User: This antibody Fv is designed against aspartate 1-decarboxylase. How does it sit on its target?

Target: MLISIFKSKIHMATITDTLLNYEGSIAIDPELLKAAGLIPGEKVHVLNFDNGQRFETYTIIGKKGEISLRGPAARLGKKGQRVIILSYGLEEAKKAVKIKPKIIHVDPKNKIK

Starting design: VH: QVQLQESGPGLVKPSETLSLTCTVSGFSVDLSSWHWVRQAPGKGLEWLGVIILGEYPNYNTPFTSRLTISVDTSKNQFSLKLSSVTAADTAVYYCARRDVDILAHWGQGTLVTVSS VL: EIVLTQSPDFQSVTPKEKVTITCRASQSGTNPRHWYQQKPDQSPKLLIKHTSELDSGIPSRFSGSGSGTDFTLTINSLEAEDAATYYCQQSNPRSATFGQGTKLEIK

Modelled complex:
């Protein structure tokens, strides 16, 4: 039986922009994507700490320091708000117990601590 | 400024492997998506594939069995290998960097001719 | 798989004419359309990004518009230097898609 298991977290990242009329997704600093093991198009859950919104979207490679909500996701946050970006993997339960999630802590400029 | 430069043999024999390298300056090859695009004489642009964050290739469907895109981080380069070439593979080959959703930076292109 | 179909494939044009090039997507979406100009023996050059935003240094005679499946590039009062091949483009997260191109030549 496959289960959904916590794979990665980018903790308390700061939204740097919201772009309603752009390619819809969350654009993320490539250093954060690489550290979290995320690829462009990968589904993530985004939890907005400041407004309580919870939504799913997909990732794209942003600019250095960027966390931007794009397309419909742009309606779910504002520049300066903090988000938790989560990903999950599908795995057999016996193998899943061995997964060590990647947890990335960032400063207010979205640099890895 | 980000600059890309293609290099490799201009002539390849049929059935052999076409091999090109794109040398990147002004940006880390590990921190972007890097594309190969080709253009046969008198024809349009044809997207071949991409290498993402130095680790994840994705190839256009017709090329999946013949194309390999890889990275050499120590030289800040990415490369293309296209096996079993024919005259139909004669083209100008471009490397390009994706800036978010735009192919913003292009190499000058290199002509590769497949001929006996 | 999304396909971008441009119209026309080729057009002979006269200076000062208004020229419209269309780009039709096989599926509707919210993805913006980017436009590139390619002159003979040159790499493609970005003209318009995000459907309607001129890239830096691009003359104001170029404009873009559209949504859904139908997008246009307009050259208002064509100049001789605008003779080139034009491509529309859309990026997916792990790929890029080009239209087949539209060649403009001066009569």
């Amino acid at each position: 039986m496959l289960i959904s298991i916590f794979k990665s977290k980018i903790h308390m990242a700061t939204i740097t922009d919201t772009l309603l009329n752009y390619e819809g997704s969350i654009a993320i600093d490539p250093e954060l994507l690489k550290a979290a093991g995320l690829i462009p198009g990968e589904k993530v859950h985004v939890l907005n700490f400041d407004n309580g919104q919870r939504f799913e979207t997909y990732t794209i490679i942003g600019k250095k320091g960027e966390i931007s909500l794009r397309g419909p996701a742009a309606r779910l946050g504002k520049k300066g708000q903090r988000v938790i970006i989560l990903s999950y993997g599908l795995e057999e339960a016996k193998k899943a117990v061995k997964i060590k999630p990647k947890i990335i802590h960032v400063d207010p400029k979205n640099k890895i601590k | 400024q980000v600059q890309l430069q293609e290099s490799g043999p201009g002539l390849v024999k049929p059935s052999e492997t076409l091999s090109l390298t794109c040398t990147v300056s002004g940006f880390s090859v590990d921190l972007s998506s890097w594309h190969w695009v080709r253009q046969a004489p008198g024809k349009g642009l044809e997207w071949l594939g991409v290498i993402i964050l130095g680790e994840y290739p994705n190839y256009n469907t017709p090329f999946t069995s013949r194309l390999t895109i890889s990275v050499d981080t120590s030289k800040n380069q990415f490369s293309l290998k296209l096996s079993s070439v024919t005259a139909a593979d004669t083209a100008v080959y471009y490397c390009a960097r994706r800036d978010v959703d735009i192919l913003a930076h292009w190499g000058q292109g290199t002509l590769v001719t497949v001929s006996s | 798989e999304i396909v971008l179909t441009q119209s026309p494939d080729f057009q002979s044009v006269t200076p000062k004419e208004k020229v419209t090039i269309t780009c039709r997507a096989s599926q509707s979406g919210t993805n913006p359309r980017h436009w590139y100009q390619q002159k003979p023996d040159q790499s493609p050059k970005l003209l318009i990004k995000h459907t309607s935003e001129l890239d830096s240094g691009i003359p104001s005679r170029f404009s873009g518009s559209g949504s859904g499946t139908d997008f246009t590039l307009t050259i208002n009062s064509l100049e001789a230097e605008d003779a080139a091949t034009y491509y529309c483009q859309q990026s997916n997260p792990r790929s890029a898609t080009f239209g087949q191109g539209t060649k403009l030549e001066i009569k």

Model: All structures and binding effects here are computed estimates, untested by experiment. Numbering is sequential along each chain, with binder residues marked heavy or light.

Heavy L31 and L53 lie against the target helix around P30, while heavy I52 and Y56 cover target P40 and I39. Heavy E55 and D99 form salt bridges with target K34 and K63, and heavy V100 rests on target G62. Light P93 and R94 gather around target P40, light H50 and E53 meet target Y22, and light N31 contacts target E23.

User: How does the heavy S33A variant stack up against the starting design?

Model: Far behind it, by prediction. This CDR-H1 serine only grazes target I61, yet with alanine no reliable binding pose emerges. That faint contact doesn't explain the loss; the hydroxyl may help shape the loop.

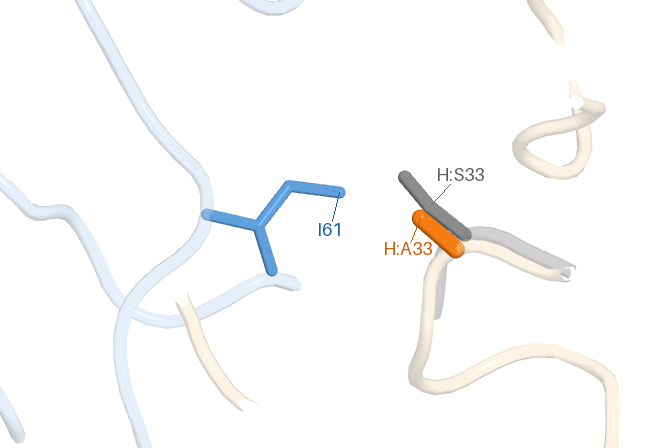
Heavy S33A overlaid on the earlier pose near target I61, with the old side chain gray, the new one orange and the target blue. Dashes in these pictures mark polar contacts in a single prediction; the text goes by what most predictions agree on, which may be fewer bonds.

User: I'm deciding whether to order heavy S32R+L53K. Does it bind better or worse than the running best?

Model: Much worse; predicted binding drops sharply. Heavy S32 brushes target I61, and heavy L53 lies against target P30 and I61 with a backbone hydrogen bond to K34. The variant has no dependable placement. Two added positive charges near target lysines may be repelled, though neither substitution is tested alone.

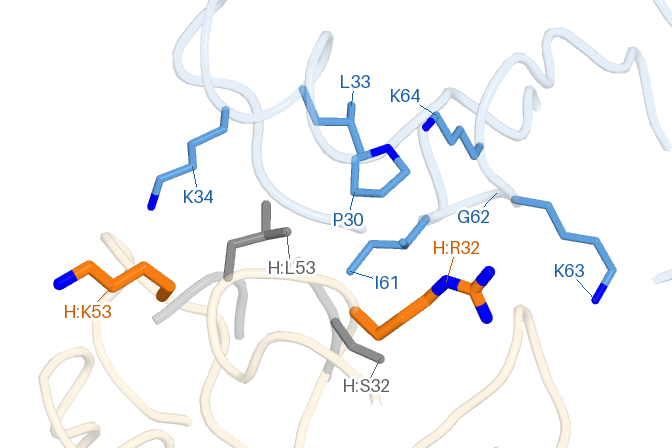
Heavy S32R+L53K overlaid on the earlier pose, with target P30, K34, I61 and K63.

User: Should heavy L31R go into the affinity-maturation round?

Model: No; it is predicted to undermine binding badly. The CDR-H1 leucine covers target P30 and E31, and arginine leaves the complex without a convincing pose. This helix surface seems to prefer a nonpolar partner despite its glutamate.

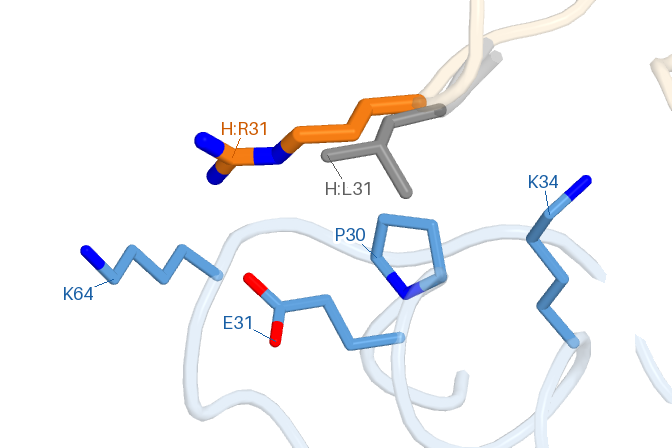
Heavy L31R overlaid on the earlier pose, with target P30, E31 and K34.

User: How does heavy V100D compare with the running best?

Model: Far behind in predicted binding. The CDR-H3 valine sits against target G62, whereas aspartate yields no trustworthy arrangement. Burying a carboxylate against that backbone is probably costly.

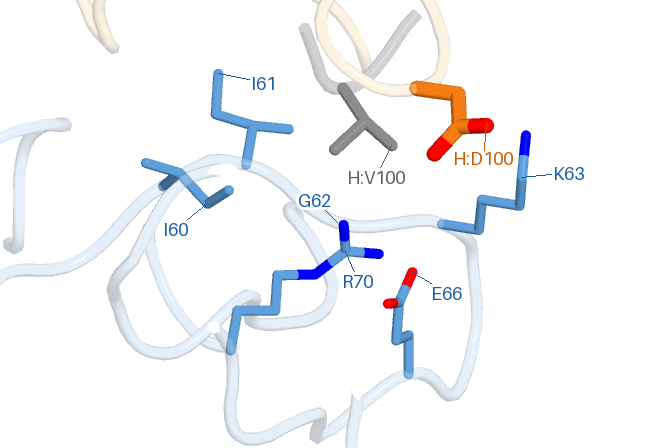
Heavy V100D overlaid on the earlier pose, with target G62, K63 and E66.

User: If I order heavy I52T + light E53D, should I expect better or worse binding?

Model: Expect much worse. Heavy I52 contacts target P40 and light E53 hydrogen-bonds to target Y22, but the variant cannot be placed with confidence. Both side chains get shorter and may fall short of their partners; their separate effects are unknown.

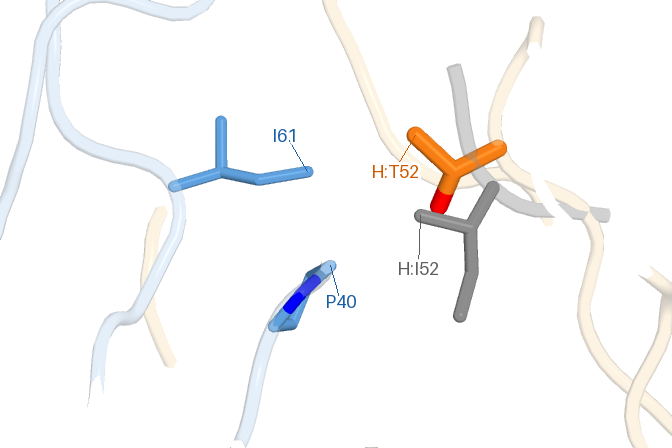
Heavy I52T overlaid on the earlier pose, with target P40 and I61.

User: Does light P32A+S91L belong in the maturation round?

Model: Yes; it boosts predicted binding and becomes the running best. Light P32 in CDR-L1 skims target Y22 and E23, while light S91 in CDR-L3 has no lasting target contact, and neither replacement has one. Elsewhere, heavy D101 gains a salt bridge with target R70. The pair may act indirectly by adjusting how the loops sit, with neither substitution creditable alone.

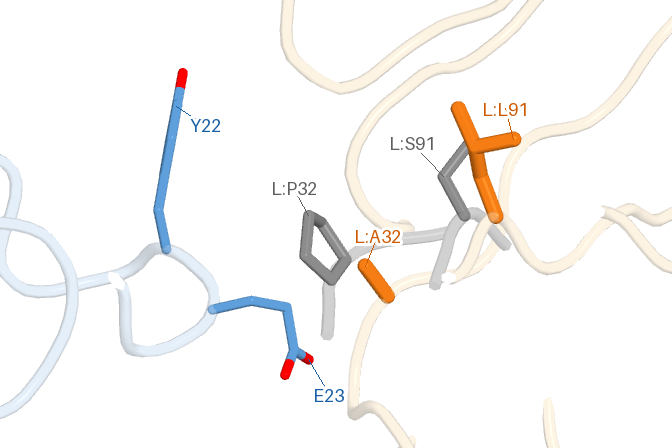
Light P32A+S91L, with target Y22 and E23.

User: With that pair carried forward, how does heavy V100L stack up?

Model: Far behind, as modeled. The valine now contacts target G62 and K63. Leucine keeps G62 but trades K63 for target R70, and heavy L53 loses its contact with target K34. The larger side chain may nudge the heavy chain out of place.

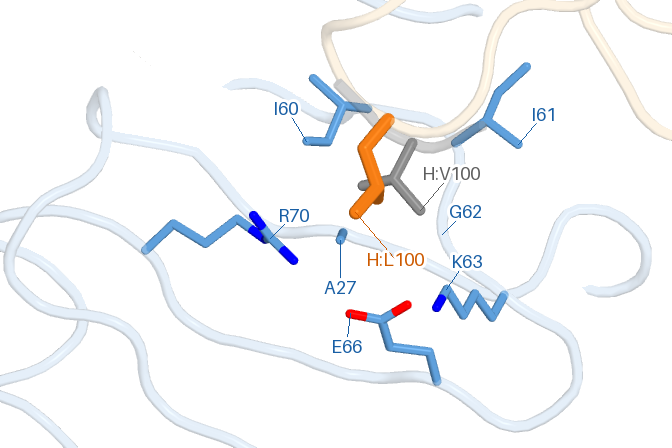
Heavy V100L, with target G62, K63 and R70.

User: I'm considering ordering heavy S33R + light P93K. Better or worse?

Model: Worse; computed binding falls steeply. Heavy S33 just reaches target I61, while light P93 nestles against target P40, G41 and Y58. No credible pose remains after the change. Long cationic side chains plausibly suit these largely nonpolar patches poorly, although either could be responsible.

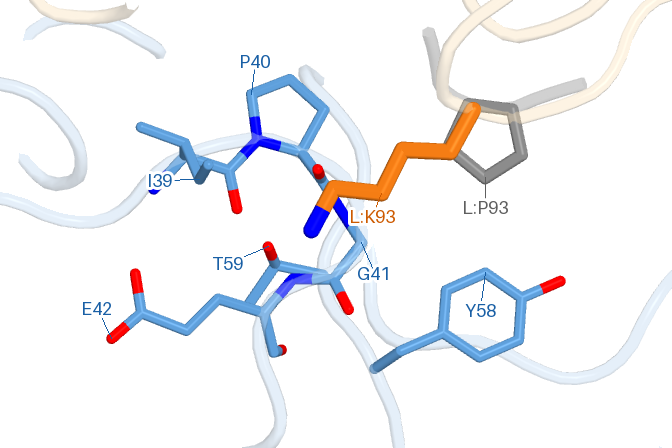
Light P93K overlaid on the earlier pose, with target P40, G41 and Y58.

User: Should light E53T go into the round?

Model: Optional; predicted binding is about the same, and the running best keeps glutamate. Threonine gives up the hydrogen bond to target Y22 and makes no steady contact in its place, suggesting that this CDR-L2 bond contributes little.

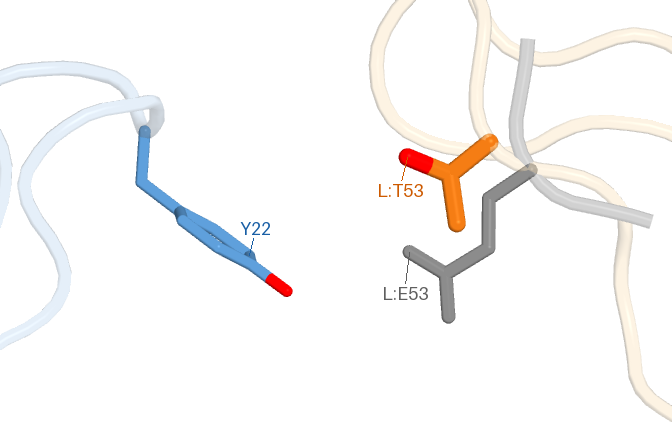
Light E53T, with target Y22.

User: Where does heavy V100N stand against the running best?

Model: Far behind it in the predictions. Asparagine exchanges valine's packing against target G62 and K63 for a hydrogen bond to target R70. That polar bond apparently cannot replace a close nonpolar fit.

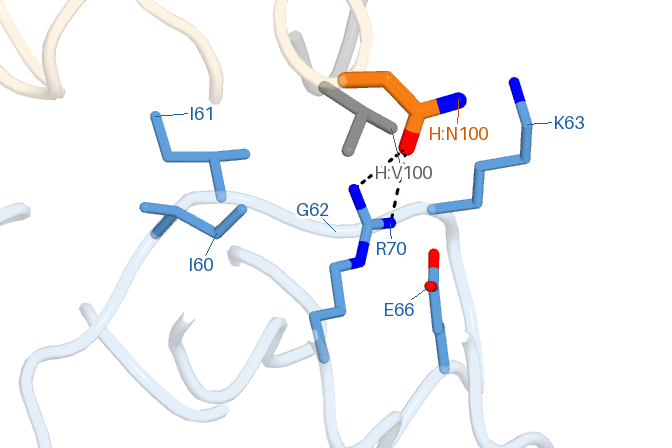
Heavy V100N, with target G62, K63 and R70.

User: Before I order heavy L53E+D101Q, does it bind better or worse?

Model: Far worse, by prediction. Heavy L53 leans on target K34 and I61, and heavy D101 pairs with target R70; the variant finds no reliable pose. It puts charge on a hydrophobic contact and removes charge from a salt bridge, so either substitution or both could matter.

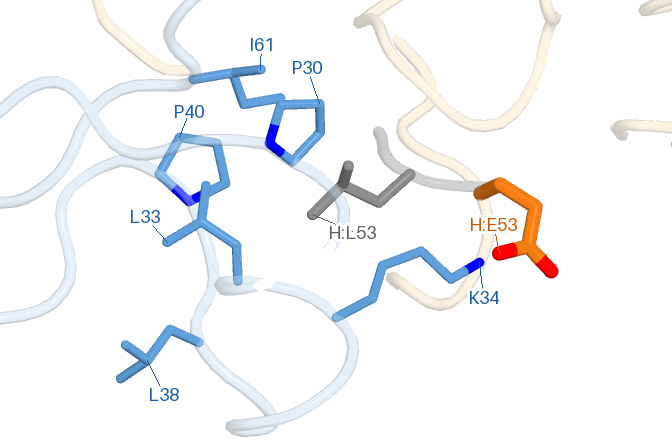
Heavy L53E overlaid on the earlier pose, with target P30, K34 and I61.

User: Is light A32N+P93F one for the maturation round?

Model: No; it lowers predicted binding. Asparagine brushes target E23, where light A32 has no steady contact, and light T30 gains a hydrogen bond to that glutamate. Phenylalanine keeps proline's contacts with target G41 and Y58 but swaps P40 for I60. Losing proline's fit or rigidity may outweigh the gains, though the pair leaves the cause open.

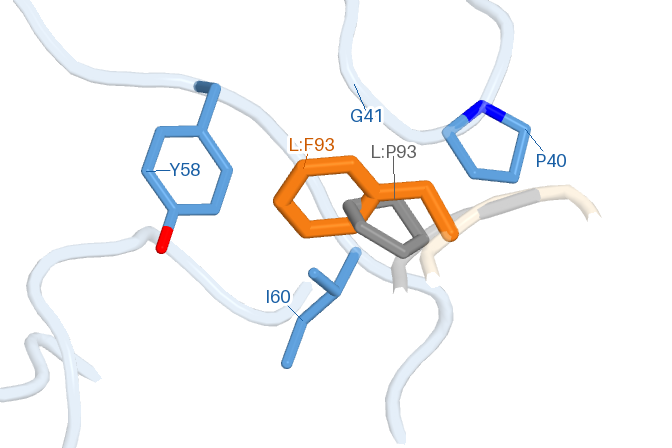
Light P93F, with target P40, G41, Y58 and I60.

User: How does heavy R98D measure up?

Model: Far behind in modeled binding. The arginine only grazes target I60, and aspartate makes no lasting contact. Heavy E55 regains its salt bridge with target K34, but heavy D101 loses its own with target R70. Reversing the charge in an already acidic CDR-H3 may disturb the loop.

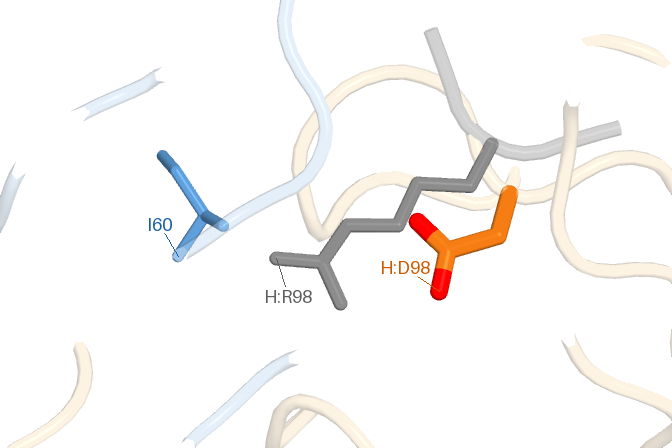
Heavy R98D, with target I60.

User: I'm weighing an order for light N31G. Does it bind better or worse?

Model: Better; predicted binding improves, making this the running best. The CDR-L1 asparagine by now only brushes target E23, and glycine does likewise, so contacts don't explain the gain. Glycine may let the backbone relax.

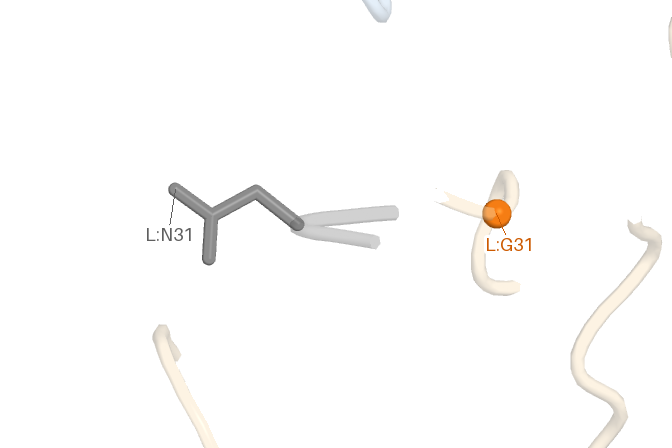
Light N31G, with the old binder overlaid on the new pose and no target residue close enough to draw.

User: On that background, should heavy V100L go into the round?

Model: No; it again weakens predicted binding severely. Valine contacts target G62 and K63, while leucine retains only G62. The site seems to select for shape as well as hydrophobicity.

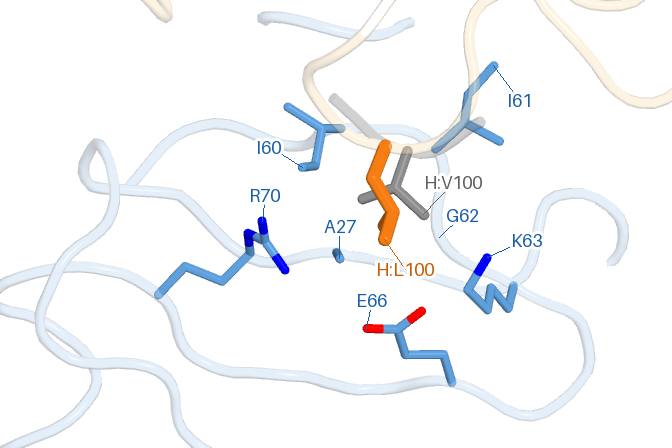
Heavy V100L, with target I60, G62, K63 and R70.

User: Which design comes out best, and what does this target want from a binder?

Model: The best carries light N31G+P32A+S91L and is predicted to bind far better than the start, with a confidently modeled interface.

Final design: VH: QVQLQESGPGLVKPSETLSLTCTVSGFSVDLSSWHWVRQAPGKGLEWLGVIILGEYPNYNTPFTSRLTISVDTSKNQFSLKLSSVTAADTAVYYCARRDVDILAHWGQGTLVTVSS VL: EIVLTQSPDFQSVTPKEKVTITCRASQSGTGARHWYQQKPDQSPKLLIKHTSELDSGIPSRFSGSGSGTDFTLTINSLEAEDAATYYCQQLNPRSATFGQGTKLEIK

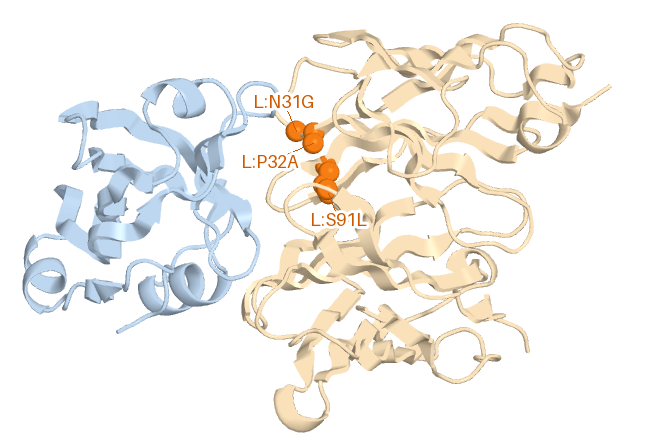
The whole final complex, with the target pale blue, the binder pale orange and side chains that differ from the start as orange spheres.

The predictions favor closely fitting nonpolar side chains: heavy L31 on target P30 and E31, heavy I52 on P40, heavy L53 on K34 and I61, and light P93 on P40, G41, Y58 and I60. Evidence for the last three comes from paired substitutions. The clearest preference is for compact valine at heavy 100, against target G62 and K63, where leucine, asparagine and aspartate all fare far worse.

Around these, they favor acidic partners for the target's basic residues: heavy D30 for K34, heavy D99 for K63 and heavy D101 for R70. Heavy Y56 on target I39, light H50 on target Y22 and light R94 at the target P40 backbone persist but are never varied, while light E53's hydrogen bond looks dispensable.

They argue against adding charge at the nonpolar contacts, and against assuming that heavy S33 and R98 are free to change because they scarcely touch the target. The predicted gains come from light-chain positions with little direct contact, with small residues at light 31 and 32 and leucine at light 91.